# Side-chain changes in a minibinder against a DUF971 protein

The target is a DUF971 domain-containing protein from a Chloroflexota bacterium: MMAAELGVENVELSAEGVTIHWTDGHTCFYTGKYLRINCACAECVEEWTNRKLLDPATIDANIMALDYLKIGRYALQFLWSDGHYTGIYPFTMLRMLCQHVDDEG

The starting design is a helical minibinder of 90 residues: NPLQAEQGAILGNILAGMQRELDALKRRLKRLQASGNRDQHAIRKTQLEIRIVDGYMDLLKYAWKETKDFELVLEIMRMFMQDMYDARNQ

A model of the two together, with the target as the first chain:
């Protein structure tokens, strides 16, 4: 049997950033810019080399996630205030990027 | 009004991003058609993605023009993102 499936209980979007409440009890916070500059879509990262195509300096410090879509049971896709929408963030990637994890319960 | 102007600017950014995706899809289609290996599945999938982007761009423009309802714009964008994902993946 595989390990317990990682899931998202709730996603909160605000001007300050994105907060994800995971089903395992962890809570993660991401500033909008941090999450946006880590987009791995083909527009932002070169597919074969993983060279970053996105220049982080072009991303407004106040960029905001306007909305999101849960992709199957394994990822989120965000709509950004700069109009970018092609980034799919697997839950494992989101956990790896977590700026604040309160797992010391 | 200032809120509506801000929302319109965000929609403009969205449409610009969709245009960039559309241009990339058209370039991919050209490569697939020129390759000679006749990957018909990839060609049909790319053609579908192009139609989805084109259709949703028109729908977004029309919906904003007629309603100025940004919540509707967000709802349309969620549908667009879902349809693109479905077209792109199995």
């Amino acid at each position: 049997m595989m390990a317990a499936e990682l899931g998202v209980e709730n996603v909160e979007l605000s001007a300050e950033g994105v907060t994800i409440h995971w089903t395992d009890g962890h809570t993660c916070f991401y500033t909008g810019k941090y999450l946006r500059i880590n987009c791995a879509c083909a527009e932002c990262v070169e597919e074969w080399t993983n060279r970053k195509l996105l220049d982080p300096a072009t991303i407004d410090a106040n960029i905001m996630a306007l909305d999101y879509l849960k992709i199957g049971r394994y990822a989120l896709q965000f709509l950004w205030s700069d109009g970018h929408y092609t980034g799919i963030y697997p839950f494992t990637m989101l956990r790896m990027l977590c700026q604040h994890v309160d797992d010391e319960g | 009004n200032p809120l509506q102007a801000e929302q319109g600017a965000i929609l403009g950014n969205i449409l610009a991003g969709m245009q960039r995706e559309l241009d990339a899809l058209k370039r991919r289609l050209k490569r697939l058609q020129a390759s000679g290996n006749r990957d018909q599945h990839a060609i049909r999938k790319t053609q579908l993605e192009i139609r989805i982007v084109d259709g949703y761009m028109d729908l977004l423009k029309y919906a904003w023009k007629e309603t100025k309802d940004f919540e509707l714009v967000l709802e349309i964008m969620r549908m667009f993102m879902q349809d693109m994902y479905d077209a792109r993946n199995q």

The site spans strands and loops of the target. The strands present nonpolar Leu66, Leu69, Ile71 and Leu79 beside acidic Asp67, while the loops supply Glu43, Asp82, Gly83 and Tyr85. Binder helix 1 mainly covers the loops, and helix 3 mainly covers the strands. Both chains have a Tyr85.

All structures and outcomes here come from computation, not from measurement. Each mutant is made from the best binder so far, the incumbent, and compared with it.

## Asn13→Leu + Gly17→Ser

Binder Asn13 rests against target Asp82, and binder Gly17 grazes target Tyr85. The mutant ranks worse than the starting design. It cannot be placed reliably on the target, so no contacts explain the loss.

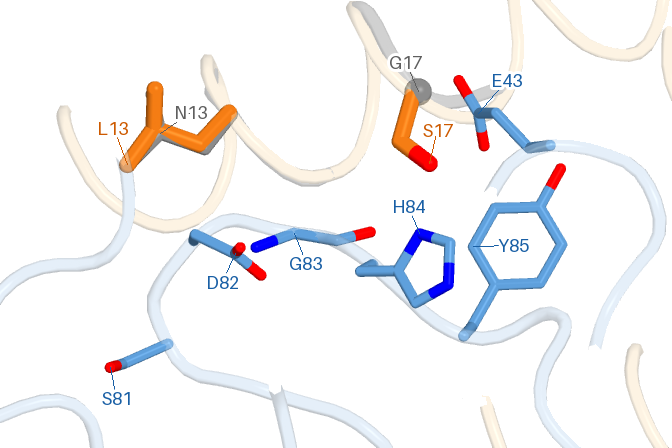
Asn13→Leu + Gly17→Ser overlaid on the incumbent's pose, with old side chains gray, new ones orange and target residues, including Asp82, Gly83 and Tyr85, blue. Dashes in these pictures mark polar contacts in a single prediction; the discussion ignores those that don't recur across predictions.

## Glu21→Asp + Phe80→Tyr + Tyr85→Ser

Binder Glu21 and Phe80 both touch target Tyr85, the glutamate also hydrogen-bonding to it. The binder's own Tyr85 lies against target Ile71 and Ile88 and hydrogen-bonds to target Tyr74. The combination is computed to be unfavorable. The binder sits differently, with none of the new residues in steady contact, perhaps because two anchoring patches are disturbed at once.

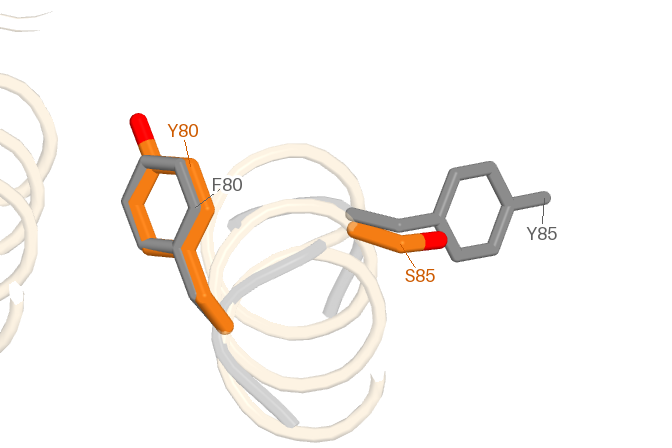
Tyr85→Ser and Phe80→Tyr, with the incumbent overlaid on the mutant's pose.

## Gly17→Gln + Met18→Phe

Both binder positions face target Tyr85, which Met18 presses against and Gly17 only brushes. This mutant ranks far worse. No dependable pose emerges, although two larger side chains could plausibly crowd the tyrosine.

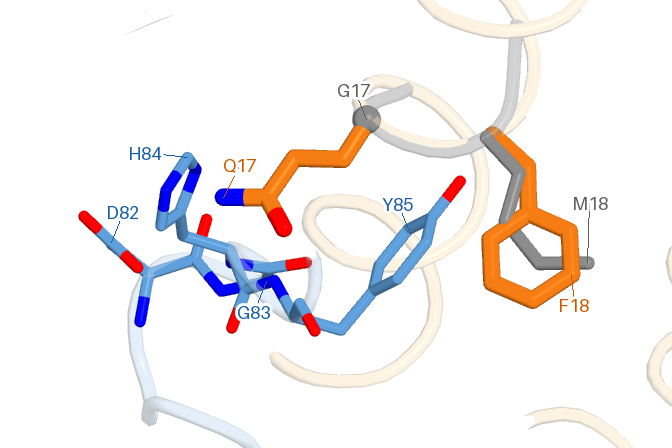
Gly17→Gln + Met18→Phe overlaid on the incumbent's pose, beside target Gly83, His84 and Tyr85.

## Gly17→Asn + Arg20→Lys + Tyr85→Met

Binder Gly17 skims target Tyr85, binder Arg20 forms a salt bridge with target Glu43, and binder Tyr85 meets target Ile71, Tyr74 and Ile88. The changes are predicted to be very harmful. The resulting placement is uncertain, and no single change can be blamed.

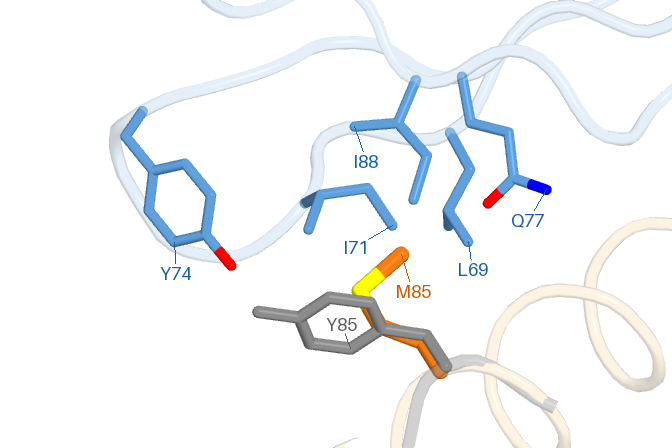
Tyr85→Met overlaid on the incumbent's pose, near target Ile71, Tyr74 and Ile88.

## Gly17→Ser + Glu21→Ser + Ser35→Glu

In the binder, Gly17 lies just within reach of target Tyr85, Glu21 both leans on and hydrogen-bonds to that residue, and loop residue Ser35 has no lasting contact. The mutant ranks worse. Ser17 hydrogen-bonds to the backbone of target Gly83 and touches target Tyr85, while Ser21 keeps the bond to the tyrosine but loses the packing. These contacts do not clearly account for the result.

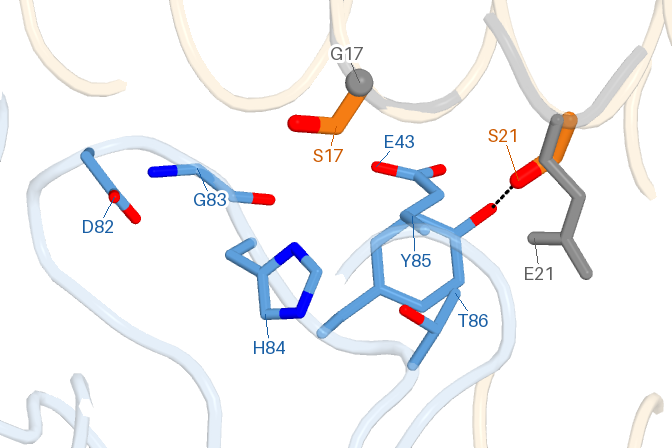
Gly17→Ser and Glu21→Ser beside target Gly83 and Tyr85.

## Met18→Trp + Phe80→Glu + Met81→Leu

Binder Met18 and Phe80 pack against target Tyr85, and binder Met81 against target Leu69 and Gln77. Replacing all three is computed to be strongly unfavorable. There is no reliable pose to inspect, but a bulky indole and a carboxylate probably suit this largely nonpolar cluster poorly.

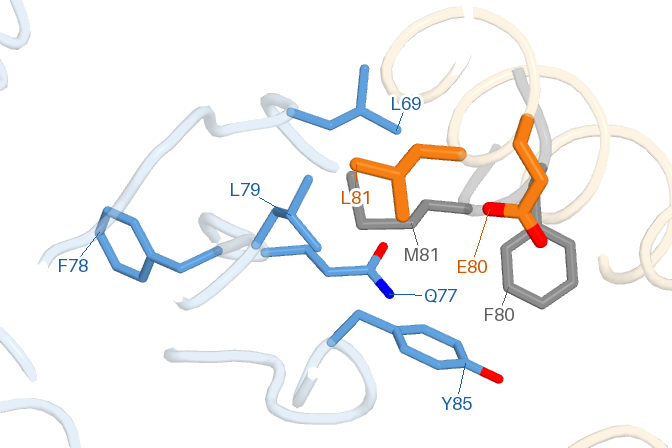
Met81→Leu and Phe80→Glu with target Leu69, Gln77, Leu79 and Tyr85.

## Arg20→Lys + Met77→Phe + Gln82→Asp

Binder Arg20 pairs with target Glu43, binder Met77 spans target Leu79 and Tyr85, and binder Gln82 touches target Leu69. The set is predicted to be harmful. Its pose is unresolved; one possibility is that a rigid ring cannot fit where flexible methionine does.

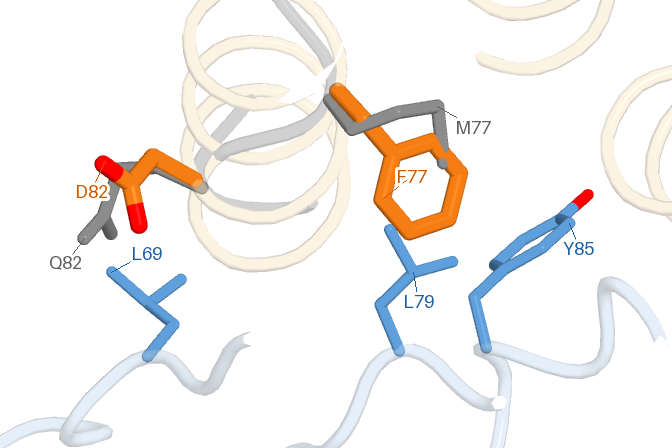
Met77→Phe and Gln82→Asp overlaid on the incumbent's pose, with target Leu69, Leu79 and Tyr85.

## Gln82→Asn + Tyr85→Lys

Binder Gln82 lies on target Leu69, and binder Tyr85 engages target Ile71, Tyr74 and Ile88. The mutant ranks about the same, leaving the starting design as the incumbent. Asn82 still meets target Leu69, but Lys85 keeps only target Ile71. New contacts elsewhere may compensate: binder Ile10 reaches target Ser81, and binder Phe70 and Leu74 settle against target Leu66.

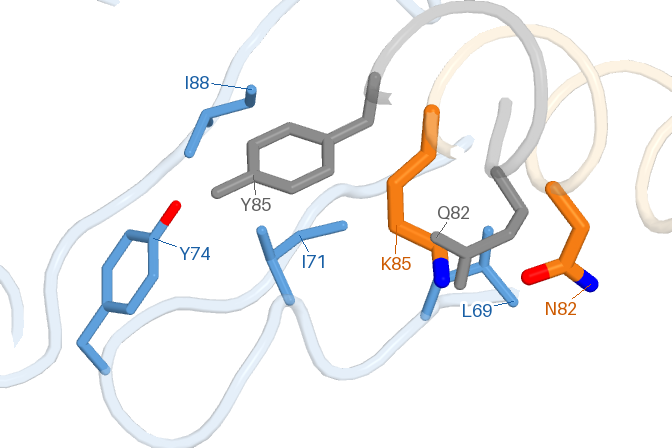
Gln82→Asn + Tyr85→Lys near target Leu69, Ile71, Tyr74 and Ile88.

## Ala24→Arg + Leu74→Lys

Binder Ala24 makes no consistent contact, and binder Leu74 only grazes target Leu66, Asp67 and Leu79. This mutant ranks far better and becomes the incumbent, carrying both changes forward. Arg24 lies along target Glu43 and forms a salt bridge with it. Lys74 packs against target Leu66 and Asp67, and binder Phe70 also gains contact with that leucine. Long, positive side chains probably suit these acidic spots, offering both charge and a nonpolar stem, although the share of each change is unknown.

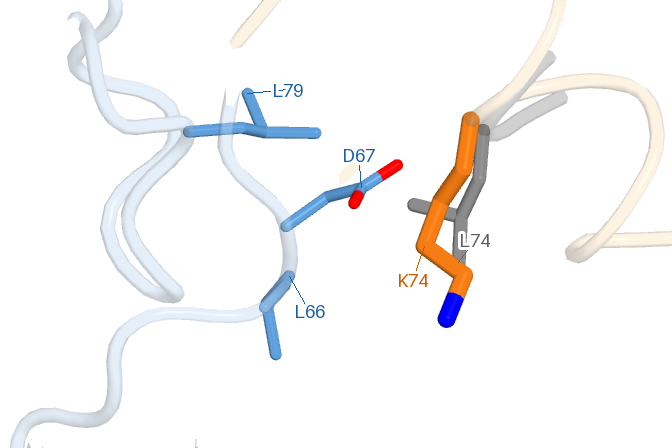
Leu74→Lys with target Leu66, Asp67 and Leu79.

## Ile14→Ala + Phe70→Val + Lys74→Leu

Binder Ile14 sits on target Leu79 and Gly83. Binder Phe70 and Lys74 share target Leu66, with the lysine also touching target Asp67. The computed effect is strongly unfavorable. The pose shifts and all three positions disengage, plausibly because the shorter side chains no longer fill the interface.

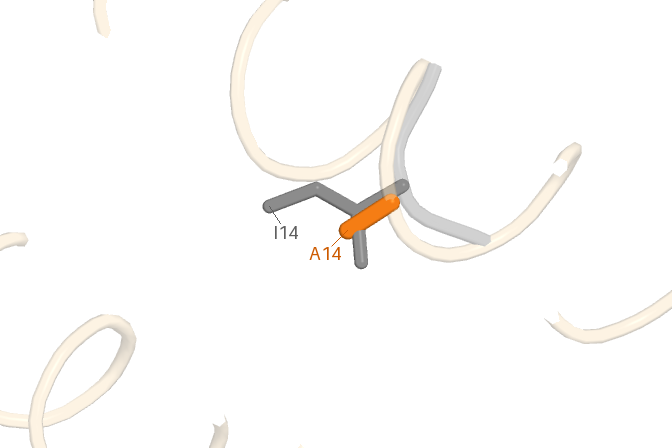
Ile14→Ala, with the incumbent overlaid on the mutant's pose.

## Gly17→Ser + Lys45→Gln + Gln82→Arg

In the incumbent, Gly17 brushes target Glu43 and Tyr85, Gln82 brushes target Leu69 and Lys70, and Lys45 on helix 2 has no stable target contact. The changes are predicted to be helpful, and all three pass into the new incumbent. Ser17 hydrogen-bonds to the backbone of target Gly83 and rests on target Tyr85, while Arg82 packs against target Leu69. Firming up two marginal contacts is the likely benefit. Serine is no guarantee, however, since two earlier mutants containing it rank worse.

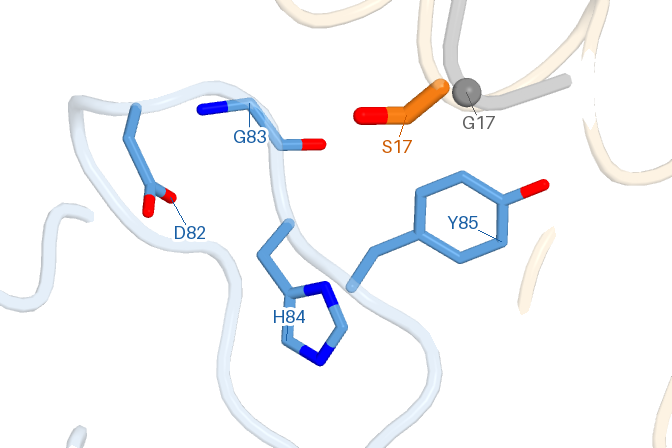
Gly17→Ser beside target Gly83, His84 and Tyr85.

## Ser17→Tyr + Arg20→Asn + Met77→Val

Binder Ser17 bonds to target Gly83, binder Arg20 pairs with target Glu43, and binder Met77 covers target Leu79 and Tyr85. The mutant ranks worse. Tyr17 spreads over target Gly83, His84 and Tyr85 without the hydrogen bond, Asn20 scarcely reaches the glutamate, and Val77 keeps only the leucine. These losses seem to outweigh added packing between binder Tyr85 and target Tyr74.

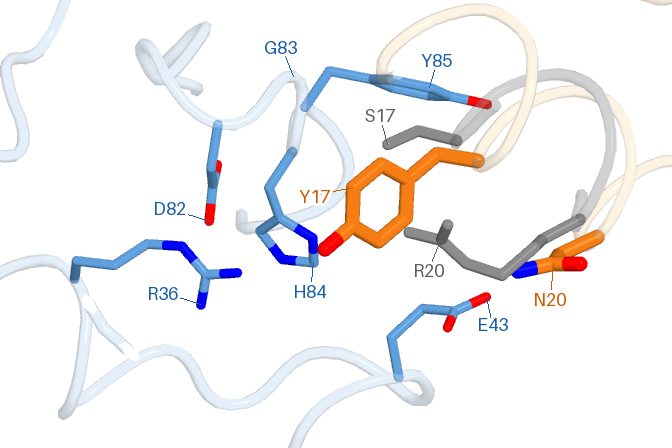
Ser17→Tyr and Arg20→Asn near target Glu43, Gly83, His84 and Tyr85.

## Glu21→Leu + Met77→Tyr + Arg82→Trp

Binder Glu21 hydrogen-bonds to target Tyr85, binder Met77 touches that ring and target Leu79, and binder Arg82 lies on target Leu69. Together the changes are predicted to be very harmful. The binder adopts another pose in which none of the three holds a contact, possibly because the aromatic side chains do not fit the original one.

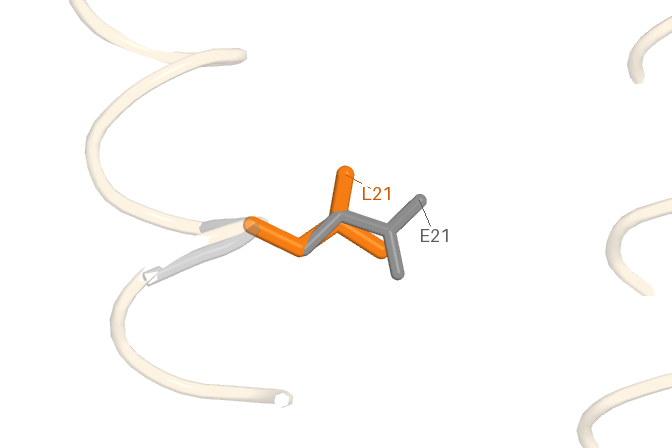
Glu21→Leu, with the incumbent overlaid on the mutant's pose.

## Asn13→Gly + Ser17→Thr + Glu21→Asp

Binder Asn13 touches target Asp82, while binder Ser17 and Glu21 hydrogen-bond to target Gly83 and Tyr85, respectively. The set is predicted to be harmless but brings no gain, so it is not kept. Gly13 makes only faint contact, whereas Thr17 and Asp21 preserve both hydrogen bonds, which may explain the tolerance.

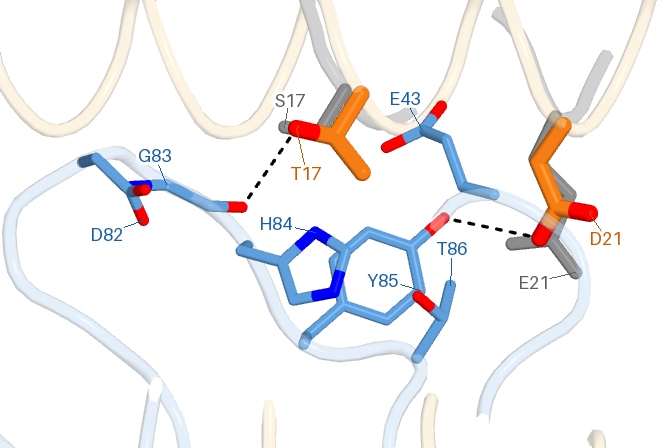
Ser17→Thr and Glu21→Asp with target Gly83 and Tyr85.

## Asn13→Leu + Phe70→Leu

Binder Asn13 and Phe70 contact target Asp82 and Leu66, respectively. The mutant ranks about level with the incumbent, which stays. Leu13 keeps its partner, Leu70 does not, and binder Ile14 loses target Gly83. A new hydrogen bond from binder Lys74 to the backbone of target Leu66 may offset this. Leu13 with Ser17 ranks worse in the starting design, so the background appears to matter.

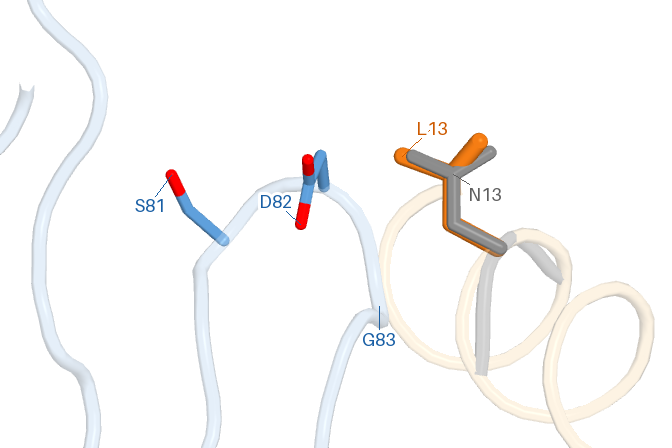
Asn13→Leu beside target Ser81, Asp82 and Gly83.

## Glu21→Phe + Arg78→Met

Binder Glu21 hydrogen-bonds to target Tyr85, and binder Arg78 forms a salt bridge with target Asp67. The pair is computed to be unfavorable. Phe21 hardly meets the tyrosine, Met78 lies against target Asp67, Tyr68 and Leu79, and binder Asn13 bonds to the backbone of target Ser81. In this combination, the new contacts may not make up for the polar ones lost.

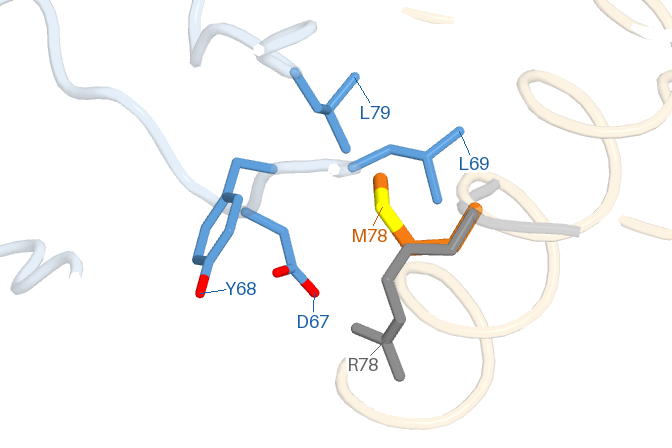
Arg78→Met with target Asp67, Tyr68 and Leu79.

## Glu21→Met + Arg24→Trp + Arg78→Ile

Binder Glu21 bonds to target Tyr85, while binder Arg24 and Arg78 pair with target Glu43 and Asp67, respectively. The computed effect is roughly neutral, and the incumbent stands. Met21 grazes target Tyr85 and Thr86, Trp24 finds no steady partner, and Ile78 touches target Asp67 and Tyr68. Binder Asn13 again bonds to target Ser81. The contacts do not explain why losing three polar interactions costs so little, but none appears indispensable.

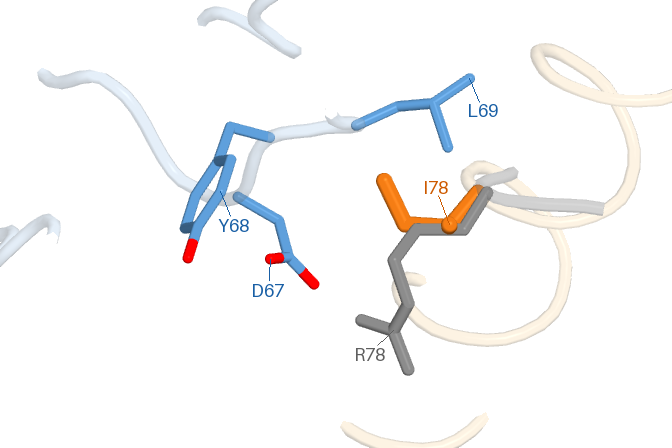
Arg78→Ile with target Asp67, Tyr68 and Leu69.

## Ile14→Thr + Lys74→His

Binder Ile14 covers target Leu79 and Gly83, and binder Lys74 rests on target Leu66. The mutant ranks far worse. Thr14 retains only the glycine contact, while His74 keeps its leucine contact and hydrogen-bonds to target Asp67. Lost nonpolar packing at position 14, reduced positive charge at 74, or both may be responsible.

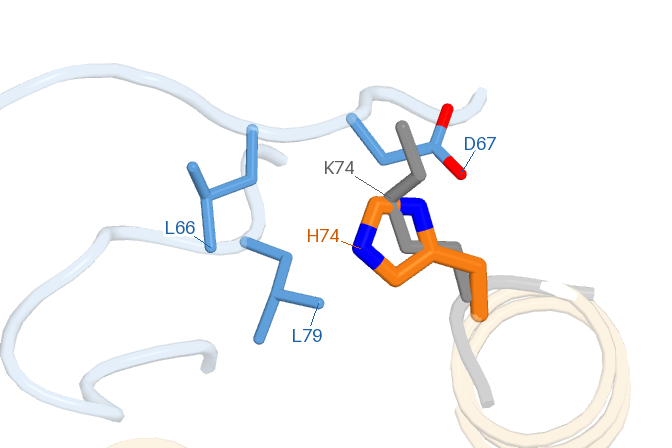
Lys74→His with target Leu66, Asp67 and Leu79.

## Asn13→Lys + Met77→Tyr

Binder Asn13 meets target Asp82, and binder Met77 packs against target Leu79 and Tyr85. These changes are computed to be strongly unfavorable. No trustworthy pose results. Tyr77 is the likelier cause, since position 13 can accept other residues, whereas every mutant that replaces Met77 loses ground.

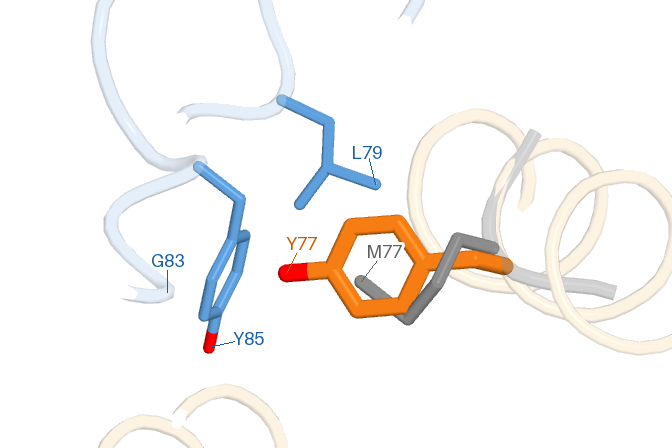
Met77→Tyr near target Leu79, Gly83 and Tyr85.

## The resulting design

The best design carries Gly17→Ser + Ala24→Arg + Lys45→Gln + Leu74→Lys + Gln82→Arg. It ranks far better than the start, and its interface is predicted with confidence.

Its sequence is: NPLQAEQGAILGNILASMQRELDRLKRRLKRLQASGNRDQHAIRQTQLEIRIVDGYMDLLKYAWKETKDFELVKEIMRMFMRDMYDARNQ

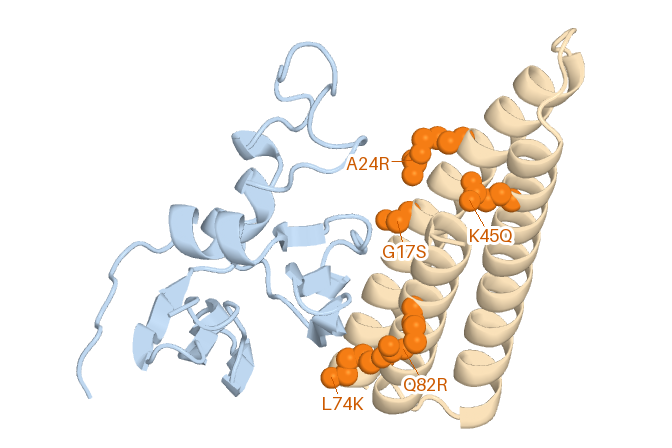
The final complex, with the target pale blue, the binder pale orange and side chains that differ from the start as orange spheres.

## What this target wants from a binder

The predictions favor a nonpolar core of binder Ile14, Met18, Met77, Phe80 and Met81 over target Leu69, Leu79 and Tyr85. Around it, they favor long, positive side chains: binder Arg20 and Arg24 at target Glu43, binder Lys74 and Arg78 by target Leu66 and Asp67, and binder Arg82 along target Leu69. Binder position 17 suits a small hydroxyl residue, serine or threonine, that can reach the backbone of target Gly83. Binder positions 13, 21, 24, 70, 78, 82 and 85 accept substitutes in some combinations.

The predictions disfavor mutants that shrink binder Ile14 while replacing Lys74, put aromatic rings at 17, 18 or 77, make position 80 more polar, or give up Arg20. Because every mutant combines several changes, these preferences are inferences from groups of changes, not isolated effects of single residues.